# Shaping a minibinder for a universal stress protein

How does a small protein grip a surface that mixes oily side chains with polar backbone? The site on this universal stress protein from Acidobacteriota combines aromatic and aliphatic residues on helices, hydrophobic strands and partly charged loops. A binder must cover the nonpolar parts while offering hydrogen bonds to any polar groups it shields from water.

Target sequence: MKIETLLLPTDFSECAEHALPYAAWLAHLTGARVICLHVIEPVVPVTGYTGLIESAPLTDLSEQLEESAARELPKIAEREEFAGLETEEMIVYGEAATEIVRVAKERQVDMIVISSHGRTGLGRIIFGSTAESVARHAPCPVLIVKPRAG

Starting binder, 84 residues: SELLRLFRRYFELLYEIIMVLYEEYPGFFVIEVPPPGNDSDDDDDDNRIYALVDGKWYSEYDNPEYARLSKELKKVSKKIAKLQ

A model of the two together, with the target as the first chain:
Amino acid sequence: MKIETLLLPTDFSECAEHALPYAAWLAHLTGARVICLHVIEPVVPVTGYTGLIESAPLTDLSEQLEESAARELPKIAEREEFAGLETEEMIVYGEAATEIVRVAKERQVDMIVISSHGRTGLGRIIFGSTAESVARHAPCPVLIVKPRAG
Amino acid sequence: SELLRLFRRYFELLYEIIMVLYEEYPGFFVIEVPPPGNDSDDDDDDNRIYALVDGKWYSEYDNPEYARLSKELKKVSKKIAKLQ
């Protein structure tokens, strides 16, 4: 297997940060470029209440979420461990696992690096629902990184 | 520095492990323990690498190269822990 493109999904959480060193070191070792991906999941209003509740339009909320992601996503490439790597930022809309798999197919990604709050041991593995779904449906290997126990 | 050398070695070993398991089990994925320098017990489940093969999760592999690389990875991780 030749690794030329890594996909690094992030939701900007502390958990997601655990994947960053793995993606950076693997990219340095292989010369791969890194696609930093954020998926915006649309808010679905509750039809029973939203017709009577004054709230920001869904379009405005989507624009605010996109603007926030556009500020946070480049900070990954600015980290010390990413110095010298070729990076690309992507923001997409949809269900997180579905969109991660779709981007991996479209961009011919060779490996996905993703973080999880998984439990291990006792004969059962419990990952976050996104990481589990990505692992089962991805068109390429998936490296799931666990947070440090401590 | 010695710490940087050990980090590079850790990720080189991890990469080799991924390649060995990928050749044996196409479509698998690897679960890695916390960042280098984790000083967990050798038999701690947190140090196991899990793979999804044909819809089932596995954490034990009958592969001599994996066994060798996994042992070396744990040695390097412990050395990192002592320097941190």
């Amino acid at each position: 297997m030749k690794i030329e493109t890594l996909l690094l999904p992030t939701d900007f959480s502390e958990c997601a940060e655990h994947a960053l060193p793995y993606a950076a070191w693997l990219a340095h070792l292989t010369g791969a470029r890194v696609i930093c991906l954020h998926v915006i999941e649309p808010v679905v209003p509750v039809t029973g209440y939203t017709g009577l509740i004054e709230s920001a339009p869904l379009t405005d909320l989507s624009e605010q979420l996109e603007e926030s992601a556009a500020r946070e996503l480049p900070k990954i490439a600015e980290r010390e461990e990413f110095a010298g790597l070729e990076t690309e930022e992507m923001i997409v809309y949809g269900e997180a696992a579905t969109e991660i798999v779709r981007v991996a197919k479209e961009r011919q990604v060779d490996m996905i690096v993703i973080s999880s709050h998984g439990r291990t041991g006792l004969g059962r593995i419990i990952f976050g629902s996104t990481a589990e779904s990505v692992a089962r449906h991805a068109p390429c290997p998936v490296l799931i990184v666990k947070p440090r126990a401590g | 520095s010695e710490l940087l050398r050990l980090f590079r070695r850790y990720f080189e070993l991890l990469y080799e492990i991924i390649m060995v398991l990928y050749e044996e089990y196409p479509g698998f994925f690897v679960i890695e323990v916390p960042p280098p320098g984790n000083d967990s017990d050798d038999d701690d489940d947190d140090n196991r690498i899990y793979a999804l093969v044909d819809g089932k999760w596995y954490s034990e592999y009958d592969n001599p190269e994996y066994a060798r690389l996994s042992k070396e990875l744990k040695k390097v991780s412990k050395k990192i822990a002592k320097l941190q």

All structures and binding effects here are computed predictions, not measurements. Each round makes one or more swaps in the incumbent, the best binder so far.

## Round 1: F29Q

F29Q, in the binder's first strand, ranks better and becomes the incumbent. Phe29 only grazes target Val142, whereas Gln29 forms a backbone-to-backbone hydrogen bond with it. Nearby, binder Phe28 gains contact with target Pro141, and binder Val33 with target Val145. Since the new bond uses no side-chain atoms, the likely benefit is that replacing the ring with a flexible polar group lets the two strands pair more closely.

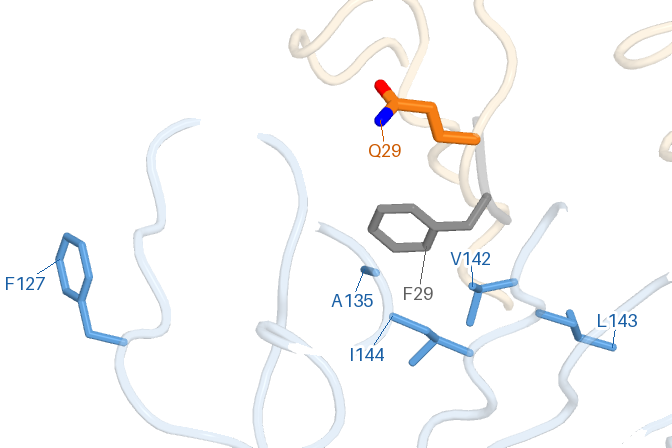
F29Q near target Ala135, Val142 and Ile144, with the old side chain gray, the new one orange and target residues blue. Only one of the repeated predictions is pictured each time, with dashes for its possible hydrogen bonds; the text follows the consensus of the predictions, so the two can differ.

## Round 2: I31L

I31L ranks about level, so the incumbent stays. Either isomer on this binder strand rests against target Leu143 and pairs with the backbone of target Val142 and Ile144. Some contacts shift along the binder's first helix, to no net effect.

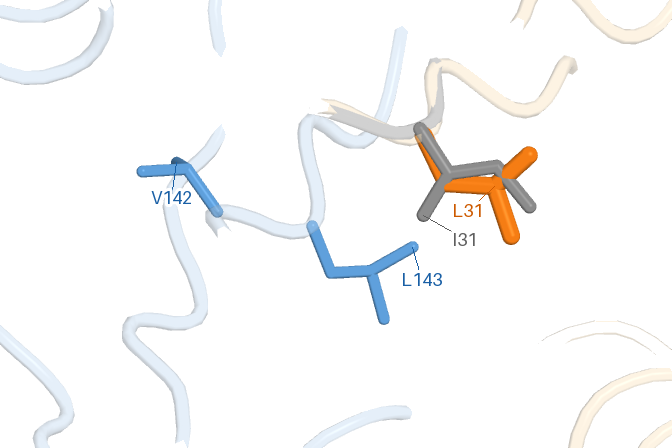
I31L beside target Val142 and Leu143.

## Round 3: Q29S

The ranking hardly moves with Q29S, which is not kept. Serine preserves the backbone bond to target Val142, suggesting that a short polar side chain serves as well as a long one here.

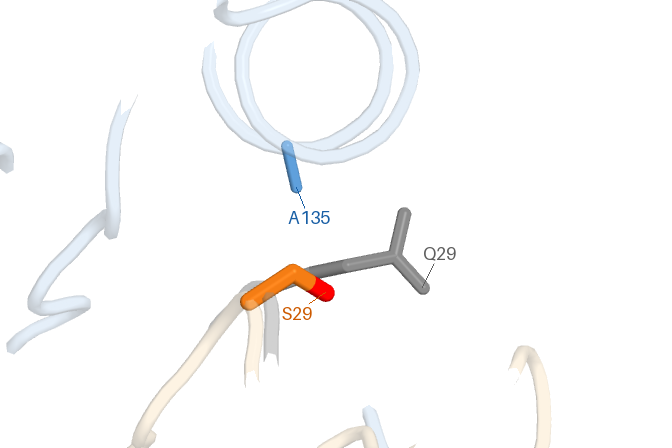
Q29S with target Ala135.

## Round 4: L14D

L14D is far inferior by the score and is dropped. Leu14, on the binder's first helix, lies against the ring of target Tyr22, which aspartate scarcely reaches. Binder Ile18 also loses target Met111, and binder Tyr50 loses target Leu122. Placing a carboxylate in a nonpolar patch probably costs hydration as well as packing, and new loop contacts do not compensate.

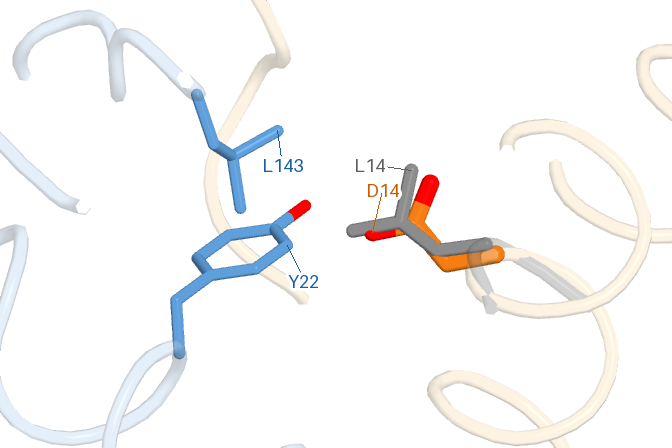
L14D near target Tyr22 and Leu143.

## Round 5: D45Q

With D45Q the design roughly ties the incumbent, which stands. In a binder loop, Asp45 brushes target Lys146, while Gln45 leans on target Leu122 instead. Neither the charge nor the new contact appears decisive.

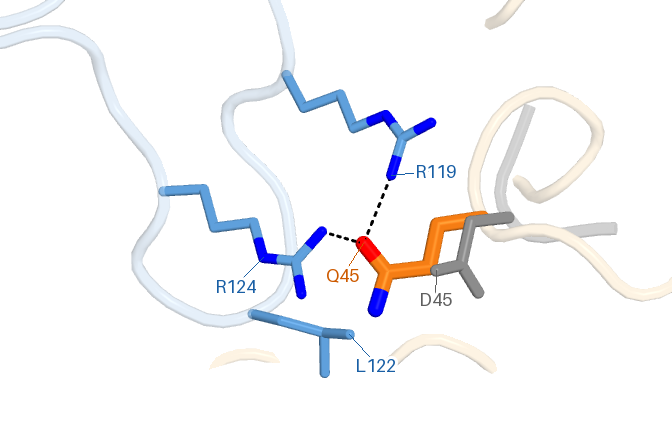
D45Q among target Arg119, Leu122 and Arg124.

## Round 6: M19N and Y66F

Together, M19N and Y66F are superior by the score, and both carry forward. On the binder's first helix, Met19 simply touches target Met1, but Asn19 hydrogen-bonds to that residue's backbone. Binder Tyr15 gains a bond to the same backbone, and binder Pro35 meets target Pro147, although binder Tyr22 leaves target Pro141.

An amide is a natural partner for an accessible peptide group. Binder position 66, on the second helix, makes no lasting target contact with either side chain. Asn19 is thus the easier explanation, but the round does not separate the two swaps.

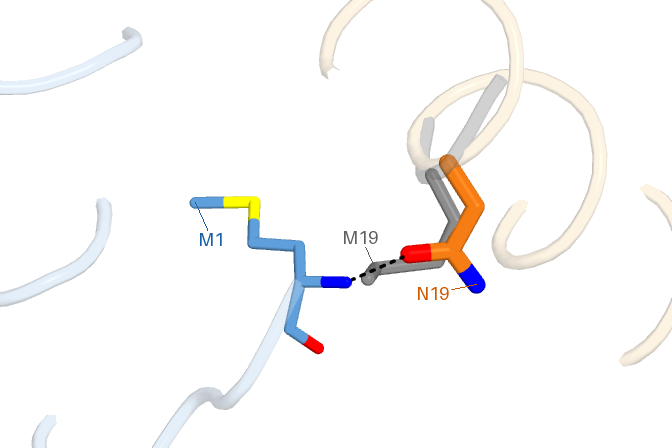
M19N beside target Met1.

## Round 7: I31W

I31W ranks far worse and is discarded. Binder Ile31 supplies backbone bonds to target Val142 and Ile144 plus packing against target Leu143. Tryptophan loses all of these, retaining only a glancing contact with Ile144. Neighboring binder Glu32 also loses its bond to target Thr120 and its packing on target Ile144. The indole is probably too large for the space and pries the strands apart, so a side-chain change ends up costing backbone bonds.

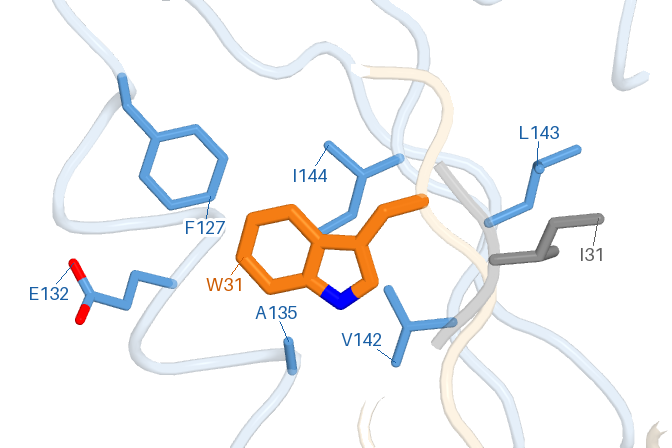
I31W with target residues including Phe127, Val142, Leu143 and Ile144.

## Round 8: I18W and Y22F

The pair I18W and Y22F ranks worse, and neither is retained. On the binder's first helix, Ile18 contacts target Leu26 and Met111, while Trp18 spreads across target Ile3, Met111, Pro141, Val142 and Leu143. Binder Phe22 keeps the tyrosine's contact with target Met1 and adds target Pro141, but binder Phe11 loses target Pro21.

The broader contacts do not explain the decline. Extra bulk may shift the helix, though neither swap can be blamed individually. Touching more of a target need not mean fitting it better.

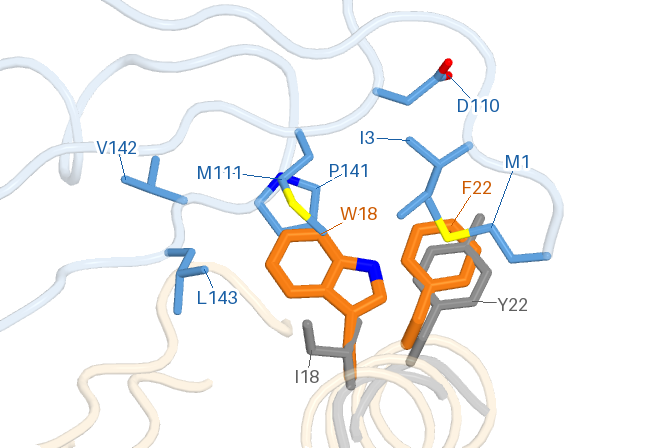
I18W and Y22F with target residues including Met1, Ile3, Met111 and Pro141.

## Round 9: Q29Y and W57M

Combining Q29Y with W57M gives a design far inferior by the score, so the incumbent remains. Binder Tyr29 keeps the backbone bond to target Val142 and adds contact with target Pro141. On the binder's third strand, Trp57 covers target Gly121 and Ile125, whereas Met57 meets target Leu122. Binder Glu32 also slips off target Ile144. Restoring a ring at position 29, removing the broad tryptophan face, or both could be responsible.

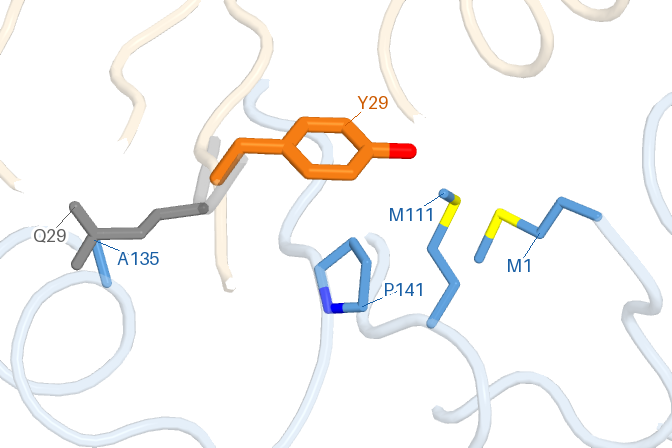
Q29Y near target Met1, Met111, Ala135 and Pro141.

## Round 10: F7K and I31L

F7K with I31L leaves the ranking essentially unchanged and is not adopted. Binder Leu31 again reproduces the isoleucine's strand contacts. On the first helix, Lys7 lies against target Trp25 as Phe7 does, plausibly because its long hydrocarbon stem can also cover an indole.

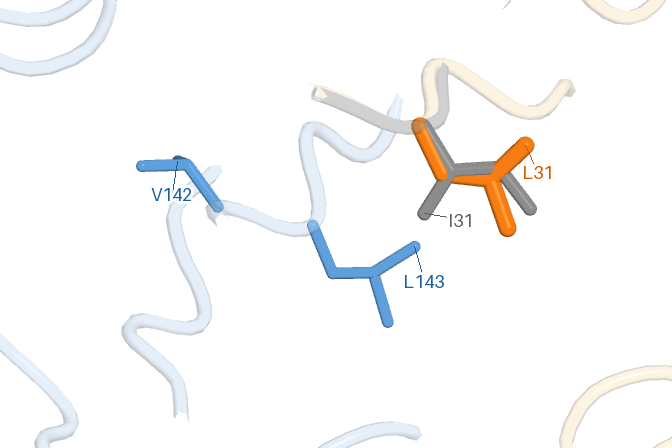
I31L next to target Val142 and Leu143.

## Round 11: R8V

R8V is neither superior nor inferior by the score, and arginine stays. Both side chains reach target Trp25 from the binder's first helix, although with valine, binder Phe7 loses its contact with that ring. This part of the helix seems forgiving, perhaps because several residues share the job of covering the tryptophan.

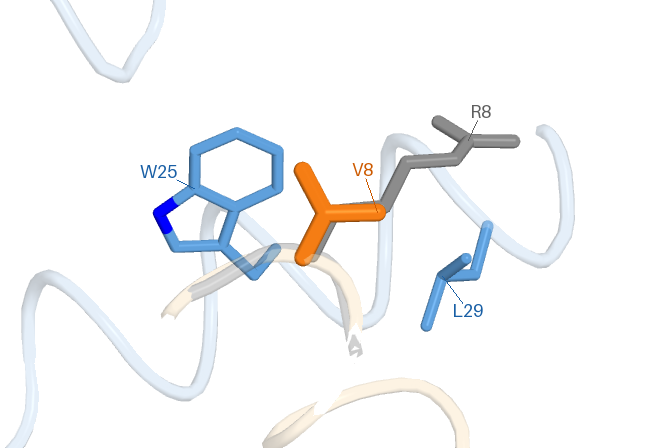
R8V near target Trp25 and Leu29.

## Round 12: I31L and D46E

I31L and D46E together rank alongside the incumbent without replacing it. The strand contacts at binder position 31 persist. In the binder loop, Asp46 has a salt bridge to target Arg119 and a backbone hydrogen bond with target Lys146, while Glu46 only skims target Lys146 and Ala149. Losing these bonds costs nothing evident, possibly because water competes well for such polar groups.

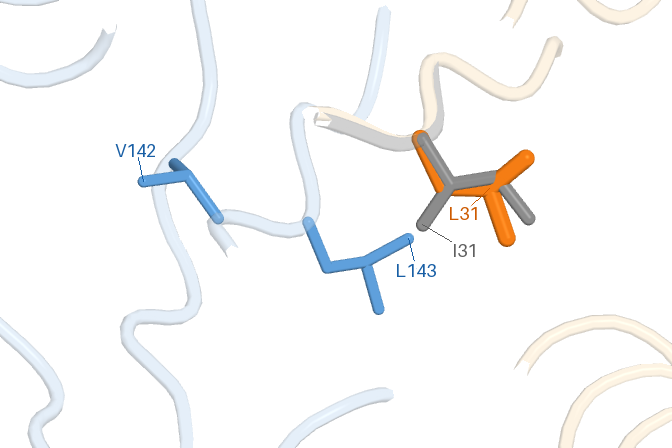
I31L alongside target Val142 and Leu143.

## Round 13: E32Q

No real change in rank follows E32Q, so glutamate remains. On the binder's first strand, Glu32 hydrogen-bonds to target Thr120. Gln32 gives that up, stays against target Ile144 and Lys146, and adds target Ile125. The new packing may offset the lost bonding, or those bonds may contribute little.

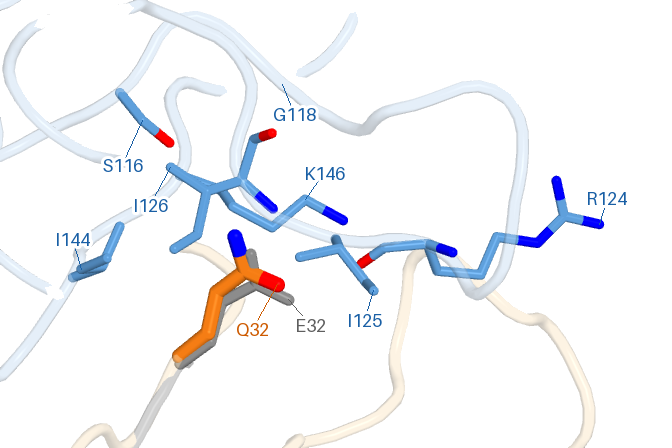
E32Q with target residues including Arg124, Ile125, Ile144 and Lys146.

## Round 14: P36V

P36V ranks better and takes over as the incumbent. In the loop after the binder's first strand, Pro36 touches target Tyr22 and makes a backbone hydrogen bond to target Arg148. Val36 keeps both and adds a backbone bond to that same tyrosine. Proline has no backbone NH and restricts the chain's angles, so valine may help by supplying a donor or letting the loop settle.

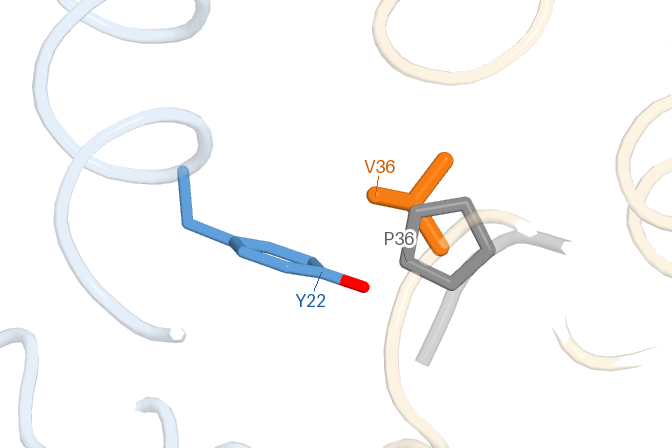
P36V beside target Tyr22.

## Round 15: I31L

On this incumbent, I31L once more ranks about the same and is left out. Backbone pairing with target Val142 and Ile144 survives, as does contact with target Leu143. Size and hydrophobicity appear to matter more here than where the side chain branches.

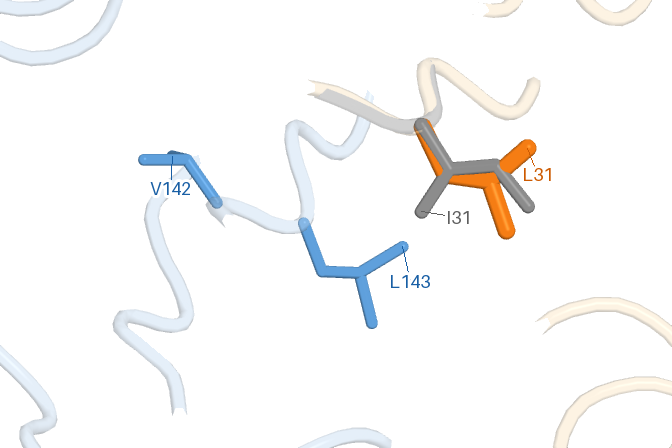
I31L with target Val142 and Leu143.

## Round 16: Q29I

By the score, Q29I is inferior, and glutamine stays. The backbone bond to target Val142 holds, but binder Tyr15 loses target Ile3 and binder Asp45 loses its bond to target Lys146, while binder Gly37 gains one to target Arg148. These scattered changes offer no clear cause. Taken with the other variants, the result suggests that binder position 29 prefers polar, nonaromatic side chains.

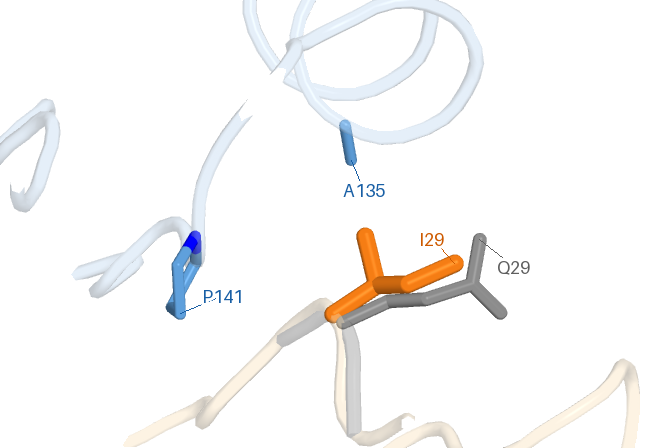
Q29I near target Ala135 and Pro141.

## The resulting design

The best design is the incumbent from round 14. It carries F29Q, M19N, Y66F and P36V, ranks far better than the start, and has a confidently predicted interface.

Final sequence: SELLRLFRRYFELLYEIINVLYEEYPGFQVIEVPPVGNDSDDDDDDNRIYALVDGKWYSEYDNPEFARLSKELKKVSKKIAKLQ

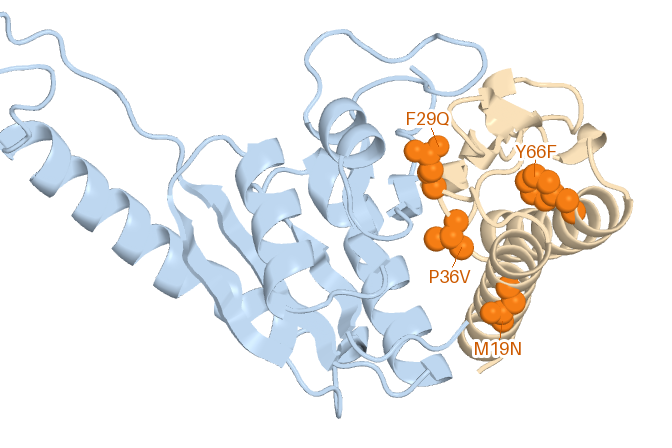
The whole final complex, with the target pale blue, the binder pale orange and side chains that differ from the start as orange spheres.

## What this target wants

The predictions favor a binder strand whose residues 29, 31 and 33 pair with the backbone of target Val142, Ile144 and Lys146. Glutamine or serine suits binder position 29, and isoleucine or leucine suits position 31, against target Leu143. Just beyond the strand, valine is favored over proline at position 36, where the backbone can bond to target Tyr22.

They also favor a helix that covers the nonpolar surface, with binder Phe11 and Leu14 on target Tyr22, and binder Tyr15 and Ile18 on target Leu26. Binder Asn19, tested only alongside Phe66, offers an amide to the backbone of target Met1. Binder positions 7, 8, 32, 45 and 46 tolerate the swaps tried.

For predicted binding, avoid aspartate at binder position 14, tryptophan at 31, and phenylalanine or isoleucine at 29. The combinations I18W with Y22F and Q29Y with W57M are also disfavored, though the share of each swap is unknown.